Fitting a minibinder to a bacterial PIN domain protein

A phenylalanine sat near the middle of the site on this bacterial PIN domain-containing protein, in a hydrophobic patch fringed with acidic residues. A 65-residue minibinder was modelled against it, and a script chose the swaps. All structures and binding effects here were computed, and only experiments could confirm them.

Target: MANDAARGTLVDSNVLIDLFTEDPTWCAWSFDRLAAAADRGPLLINHVIYAEVSVRFTRYEDLEEALGRDAFLRAELPWTAAFLAGKCFLGYRSRGGTKTSPLPDFFIGAHAAVMKLPLLTRDTARYRTYFPTVELITPES

Starting binder: QSERSRKIKIRLLKMFLIFAKQQDFKDEEDREELKKRLLRLIKEVGGDADSEEIEELEELFEEFQ

Computed backbone of the complex, before any changes:
């Protein structure tokens, strides 16, 4: 019988992408942090994260083979998180942001916030600004 | 390391190998350096133990060459 409840971790796309194209130091960090998070509970991705990772693959079948069907749990983006992402985007525009549509980060941060999931990410500034209640797992933590 | 942690490491290596097969390496030295790094990681994850998952990694690695 388990003594502790397993807690899922939402994995930002930059952590997965760092395995391929970043400084070897960040590749090692991503590898080690993903392994450590998996020791504590399941690793989760959503459609937005999937889409961002997909940029690095030519064929759908290759990405499906790479991710597998049971290594990363594919969590649905809640409708309430989508709504929150839109509201955070309005805050971004009111602060002078120049993008004309919600950025992937708003959907990812909102998912973590609504579902109360820790978010594993290398890039923290926007999440701290718009999703201050989200527990971030970062190089600085 | 836990079994879940080990399975994730294997998955990450599979992902990297599938990505690497798509790349058009112009410099053979870069390709060989990548091969050395991948072999080191595969051995670190699998140690000396045989498993179906490690065999799949090794097959993917052979296809990469």

That phenylalanine was the target's Phe20, and the binder's first helix lay across it with Met15, Phe16 and Phe19. Each design was made from, and compared with, the best one so far, called the parent sequence.

In the model, Q22K appeared to leave the binder worse at binding. Its Gln22 had hydrogen-bonded to the backbone of target Arg56 and Thr58 and leaned on Phe57. The lysine design could not be placed reliably, but losing the amide and bringing a positive charge near Arg56 were plausible costs.

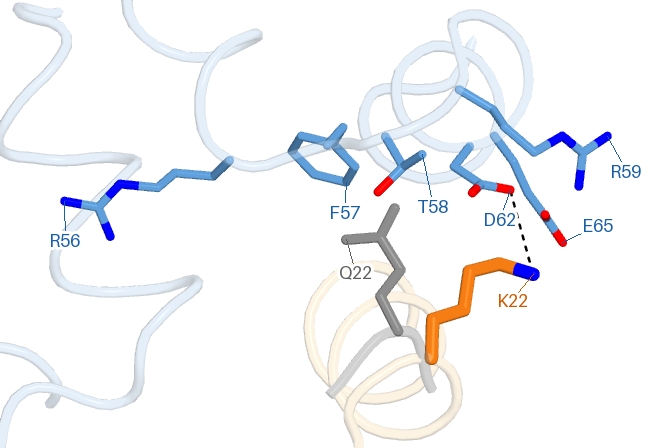
Q22K near target Arg56, Phe57 and Thr58, with the old side chain gray, the new one orange and target residues blue. Dashes in these pictures mark polar contacts in a single prediction; some don't hold up in repeat predictions, and the text doesn't count them.

Judged against the parent sequence, the F19A design had a looser predicted hold. The binder's ring had nestled against target Phe20, Arg56 and Phe57. No dependable pose emerged for alanine, whose methyl group probably left that aromatic corner unfilled.

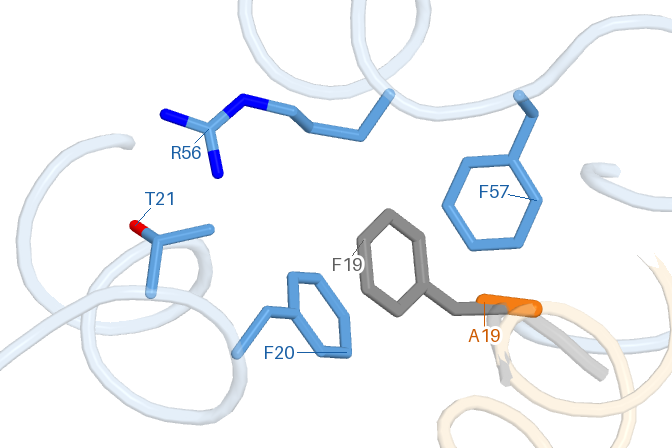
F19A, overlaid on the earlier pose, with target Phe20, Arg56 and Phe57.

Binding was next computed for K14M, which helped, and the swap was kept. Neither lysine nor methionine at this first-helix position touched the target consistently, so the contacts did not explain the gain.

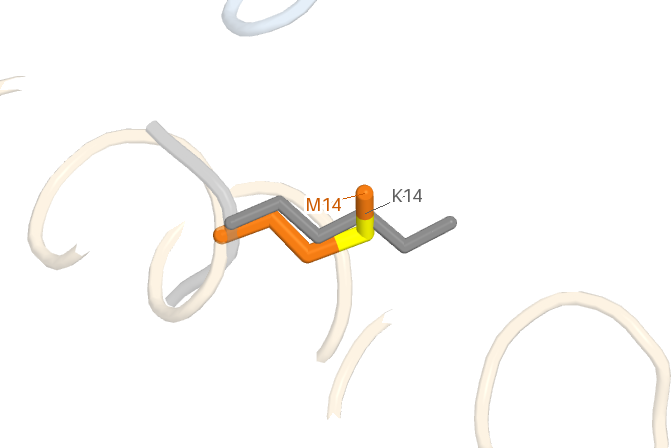
K14M, with no target residue close enough to draw.

Predicted binding after S2T and I18V was worse than the parent's. In the binder's opening loop, threonine retained serine's hydrogen bond to target Asp39. The smaller Val18 still met target Glu65 and Ala66 but lost Phe57 and Asp62. Either swap could have been responsible.

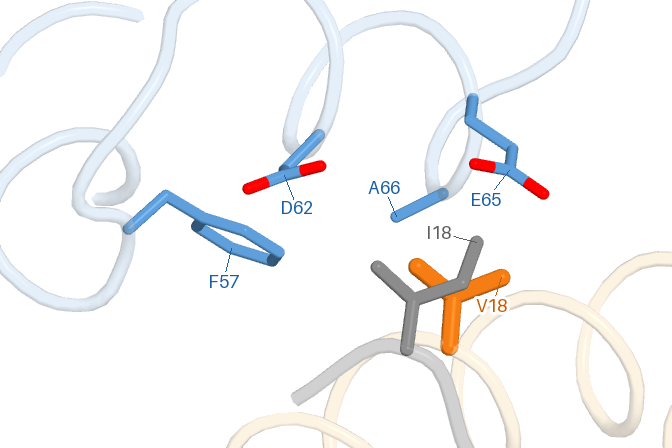
I18V with target Phe57, Asp62, Glu65 and Ala66.

Applied together, L12M, L13V and K21R favored binding in the model, and all were carried forward. Met12 covered target Leu19, Phe31 and Leu34 as leucine had, while Val13 gave up Phe31. Where Lys21 had no lasting partner, arginine formed salt bridges with target Asp62 and Glu65. Its broad charged tip suited that acidic pair, though its own contribution was not isolated.

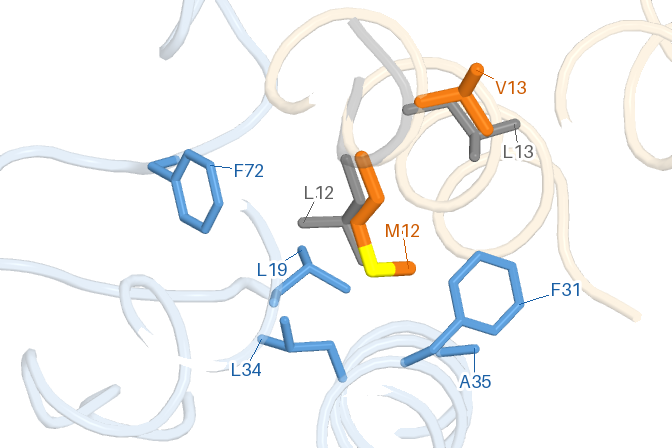
L12M and L13V with target Leu19, Phe31 and Leu34.

R4F, K9E and R21Y appeared to leave the modelled binder far worse at binding. Arg4 had hydrogen-bonded to the backbone of target Ala38 and Gly41, Lys9 had rested on Phe31 and Ala35, and Arg21 had paired with the two acids. The new pose was uncertain, but trading three positive charges for two rings and an acid probably suited this acidic target poorly.

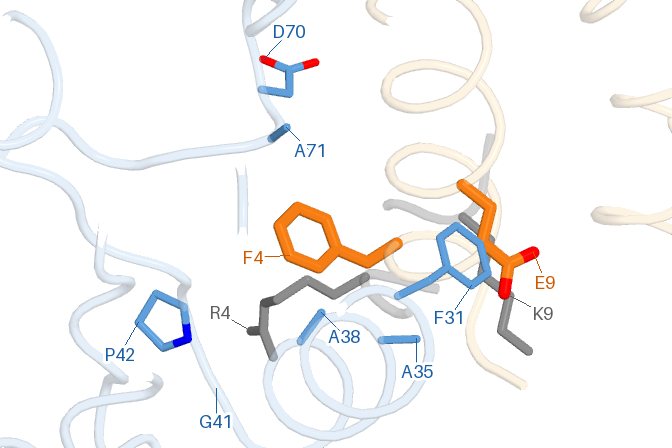
R4F and K9E with target Phe31, Ala35, Ala38 and Gly41.

Against the parent sequence, the design with S2Y and M15V had a far looser computed hold. Ser2 had hydrogen-bonded to target Asp39 through both backbone and side chain, whereas bulky tyrosine only grazed it. Nearby, binder Arg4 and Ser5 each lost a hydrogen bond. Val15 kept methionine's contacts with target Phe20 and Ala66, hinting that the trouble lay at the start of the helix.

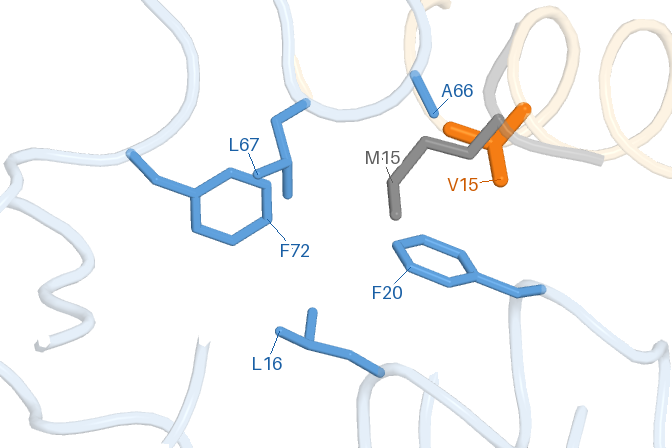
M15V with target Phe20, Ala66 and Phe72.

Binding was evaluated for I8A with L41K, which helped in the prediction, and both joined the parent sequence. Ile8 had lain against target Ala38, Leu43, Ala71 and Phe72, while alanine only brushed the first two. On the binder's second helix, Lys41 turned a glancing contact with target Glu22 into a salt bridge. Binder Ser5 and Met12 also gained contacts, so the charge pair, a closer fit or both may have helped.

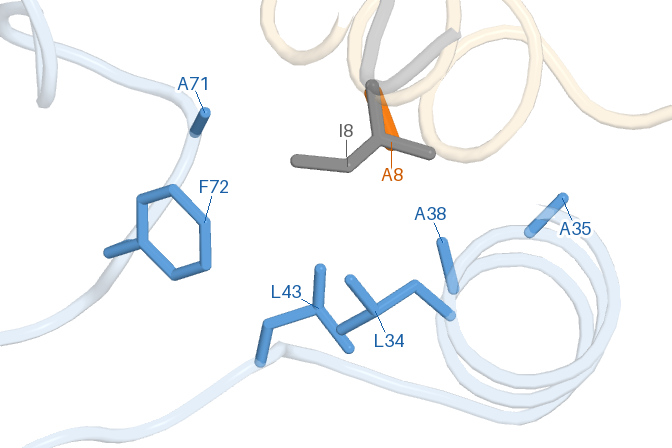
I8A with target Ala38, Leu43, Ala71 and Phe72.

Computed binding after E33A was on par with the parent's, so the swap was not adopted. This second-helix position had no regular contact with the target in either form.

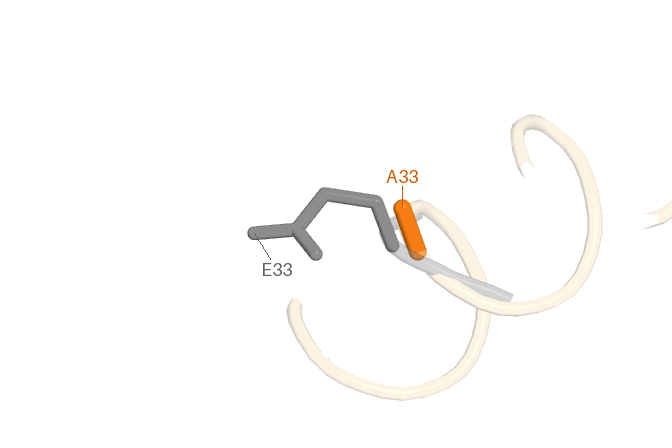
E33A, with no target residue within drawing range.

Applied to the parent sequence, I18P disfavored predicted binding. Proline touched target Asp62, Glu65 and Ala66 just as isoleucine had, but binder Ser2 lost its grip on target Asp39. Proline lacks a backbone NH and may have bent the helix enough to disturb its far end.

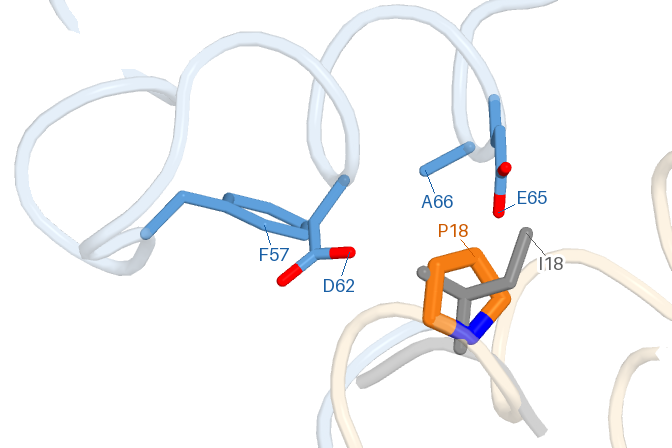
I18P with target Asp62, Glu65 and Ala66.

In the model, M15E appeared to make binding far worse. Binder Met15 had sat among target Phe20, Ala66 and Phe72. The glutamate design had no trustworthy placement, consistent with the high cost of burying a charge in a greasy patch.

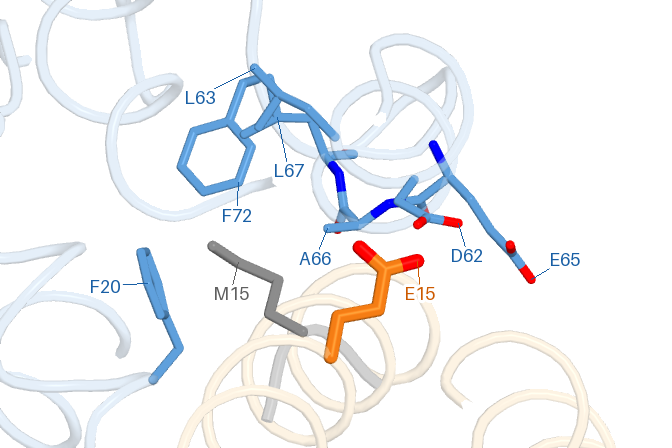
M15E, overlaid on the earlier pose, with target Phe20, Ala66 and Phe72.

Judged against the parent sequence, I18V alone gave a firmer predicted hold, and it was kept. Valine preserved the contacts with target Asp62, Glu65 and Ala66 and added Phe57, while binder Arg11 gained a salt bridge to target Asp70. A smaller side chain may have let the helix settle. The earlier loss with this swap could have reflected S2T or the different parent.

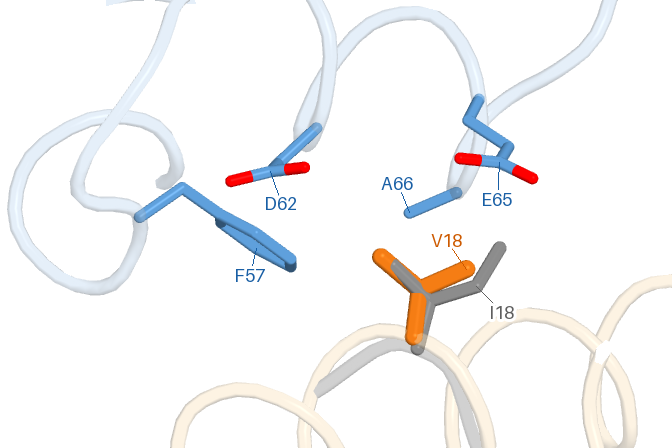
I18V with target Phe57, Asp62, Glu65 and Ala66.

Binding was computed for R37K, which hurt. Lysine maintained this second-helix position's salt bridge to target Glu22, yet binder Phe16 lost target Leu19 and Cys27, and Val18 lost Phe57. Arginine's longer reach perhaps allowed the first helix to sit better.

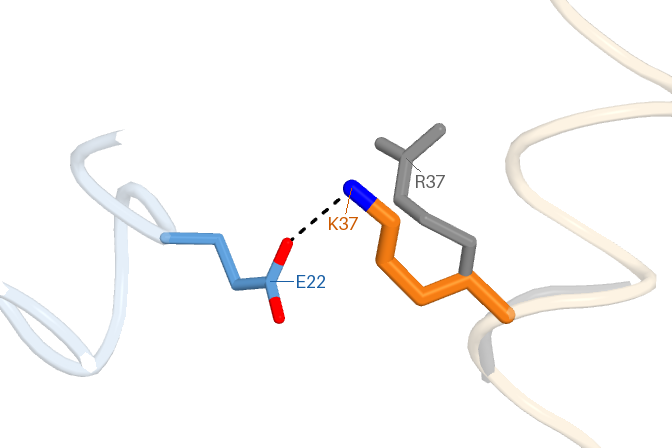
R37K beside target Glu22.

Predicted binding after Q1H and M12H was far worse than the parent's. The binder's first residue lost only a faint contact with target Asp39. His12 hydrogen-bonded to the backbone of target Leu19 but no longer reached Leu34 or Ala35. A polar ring in this hydrophobic spot seemed the likelier cause, though the swaps were not separated.

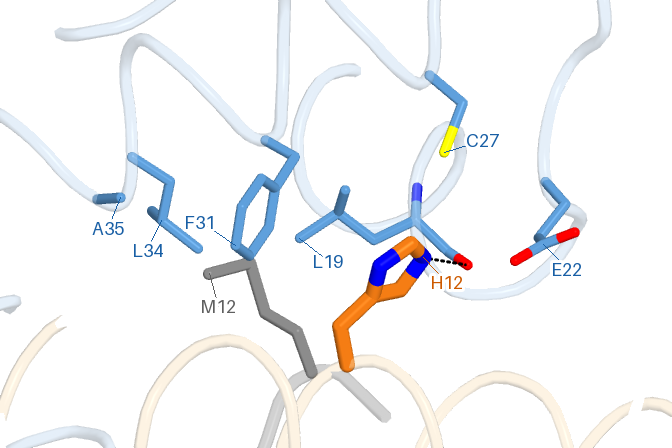
M12H with target Leu19, Phe31, Leu34 and Ala35.

Applied together, R11F and Q22F strongly disfavored binding in the model. Arg11 had hydrogen-bonded to the backbone of target Glu65, Ala66 and Leu67, and Gln22 to that of Arg56 and Thr58. Phenylalanine side chains can make no such bonds, which may explain why no convincing complex was predicted.

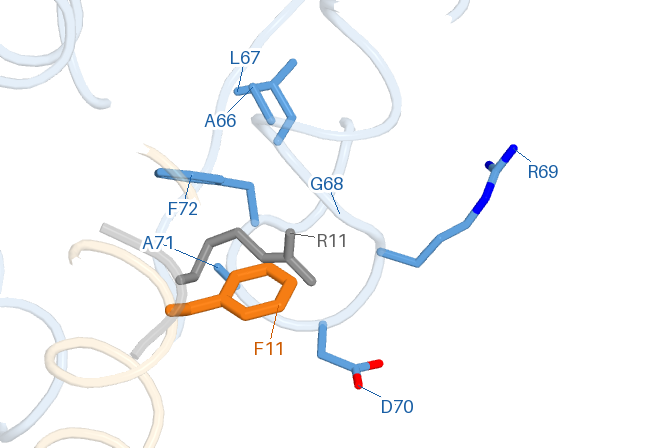
R11F with target Ala66, Leu67, Asp70 and Phe72.

In the model, M15V alone appeared to leave binding no better or worse, and methionine stayed. Valine kept target Phe20 and Ala66 and exchanged Phe72 for Phe57 and Leu67. Hydrophobic character seemed to matter more than length here. This also cast suspicion on S2Y in the earlier pairing, although the parent had since changed.

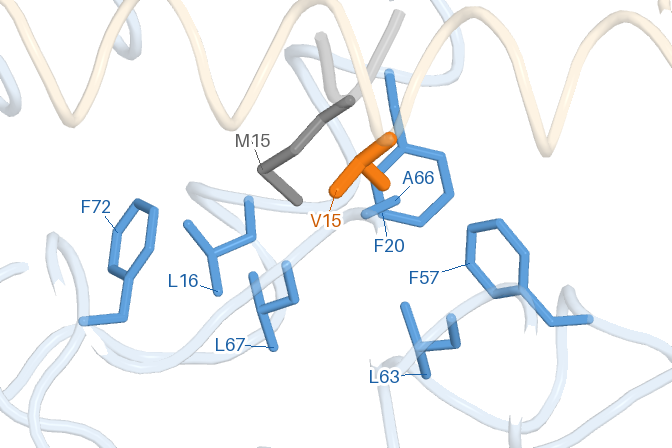
M15V with target Phe20, Phe57, Ala66, Leu67 and Phe72.

Compared with the parent sequence, the L60Y design had a looser predicted hold. On the binder's third helix, tyrosine touched target Glu65 as leucine had and added a hydrogen bond. However, binder Phe16 lost target Leu19 and Cys27, and Val18 lost Phe57, suggesting that the larger ring nudged the main helix aside.

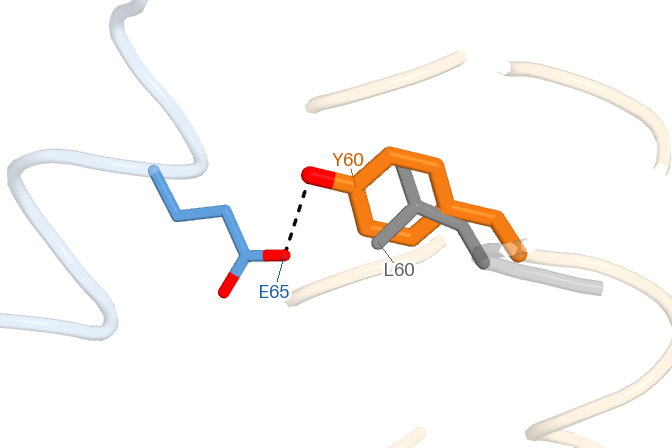
L60Y beside target Glu65.

Binding was evaluated for K9M with M12I, which hurt badly in the prediction. Met9 added target Leu34 to lysine's contacts with Phe31 and Ala35. Ile12 kept target Leu19 and Leu34 but lost Phe31 and Ala35, and binder Ser5 lost its hydrogen bond to Ala35. Isoleucine's branching near the backbone, the missing positive charge or both may have been costly.

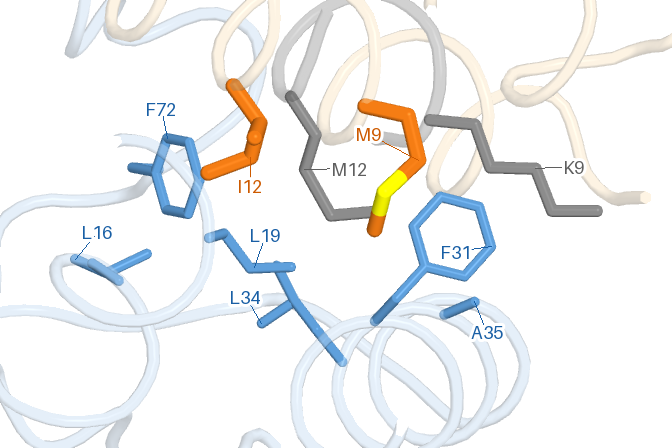
M12I and K9M with target Leu19, Phe31, Leu34 and Ala35.

Computed binding after R11Q was better than the parent's, and the swap was kept. Glutamine still hydrogen-bonded to the backbone of target Glu65 and Ala66 and lay against Leu67, Ala71 and Phe72. Arginine's bond to Leu67 and salt bridge to Asp70 disappeared, but binder Lys7 took over Asp70. A compact hydrogen-bond donor apparently sufficed here.

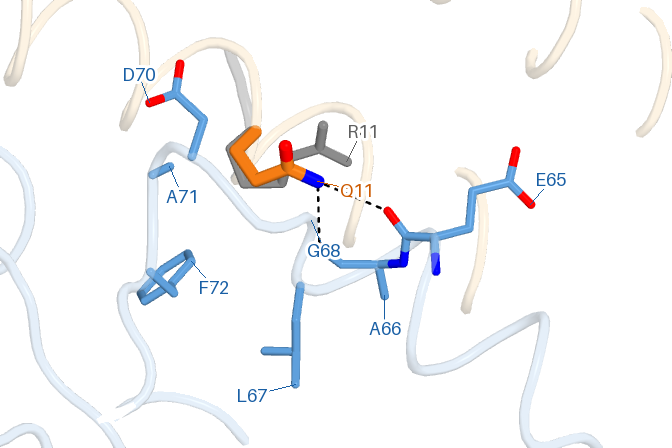
R11Q with target Glu65, Ala66, Leu67 and Asp70.

That design was the best overall, carrying I8A, R11Q, L12M, L13V, K14M, I18V, K21R and L41K. It was predicted to bind far better than the starting binder, with a confidently modelled interface.

Final binder: QSERSRKAKIQMVMMFLVFARQQDFKDEEDREELKKRLLRKIKEVGGDADSEEIEELEELFEEFQ

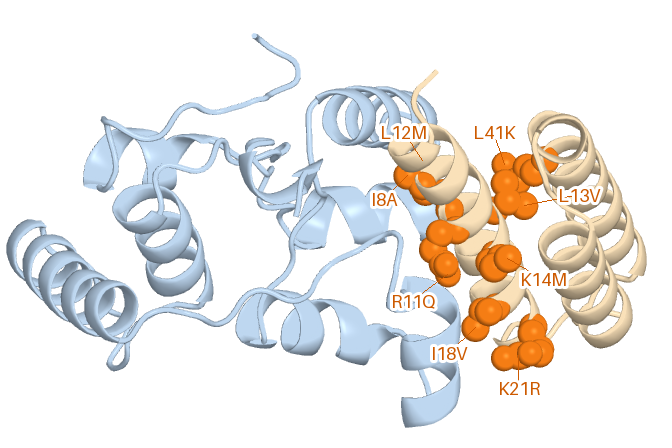
The final complex, with the target pale blue, the binder pale orange and changed side chains as orange spheres.

For this target, the predictions favored one helix with a hydrophobic middle and polar anchors. The middle held Met12 against target Phe31 and Leu34, methionine or valine at binder position 15, Phe16 and Phe19 around target Phe20, and a compact Val18 beside target Phe57. Binder Arg4, Ser5, Gln11 and Gln22 supplied hydrogen bonds to the target backbone, and Ser2 held target Asp39. Around the rim, the favored design matched acids with positive charges: binder Lys7 for target Asp70, Arg21 for Asp62 and Glu65, and Arg37 and Lys41 for Glu22.

The predictions argued against an acid at binder position 15, proline at 18, alanine at 19, lysine at 22 or 37, and tyrosine at 60. Less certainly, since those swaps came in groups, they also disfavored aromatic rings in place of the polar anchors, and histidine or isoleucine at 12.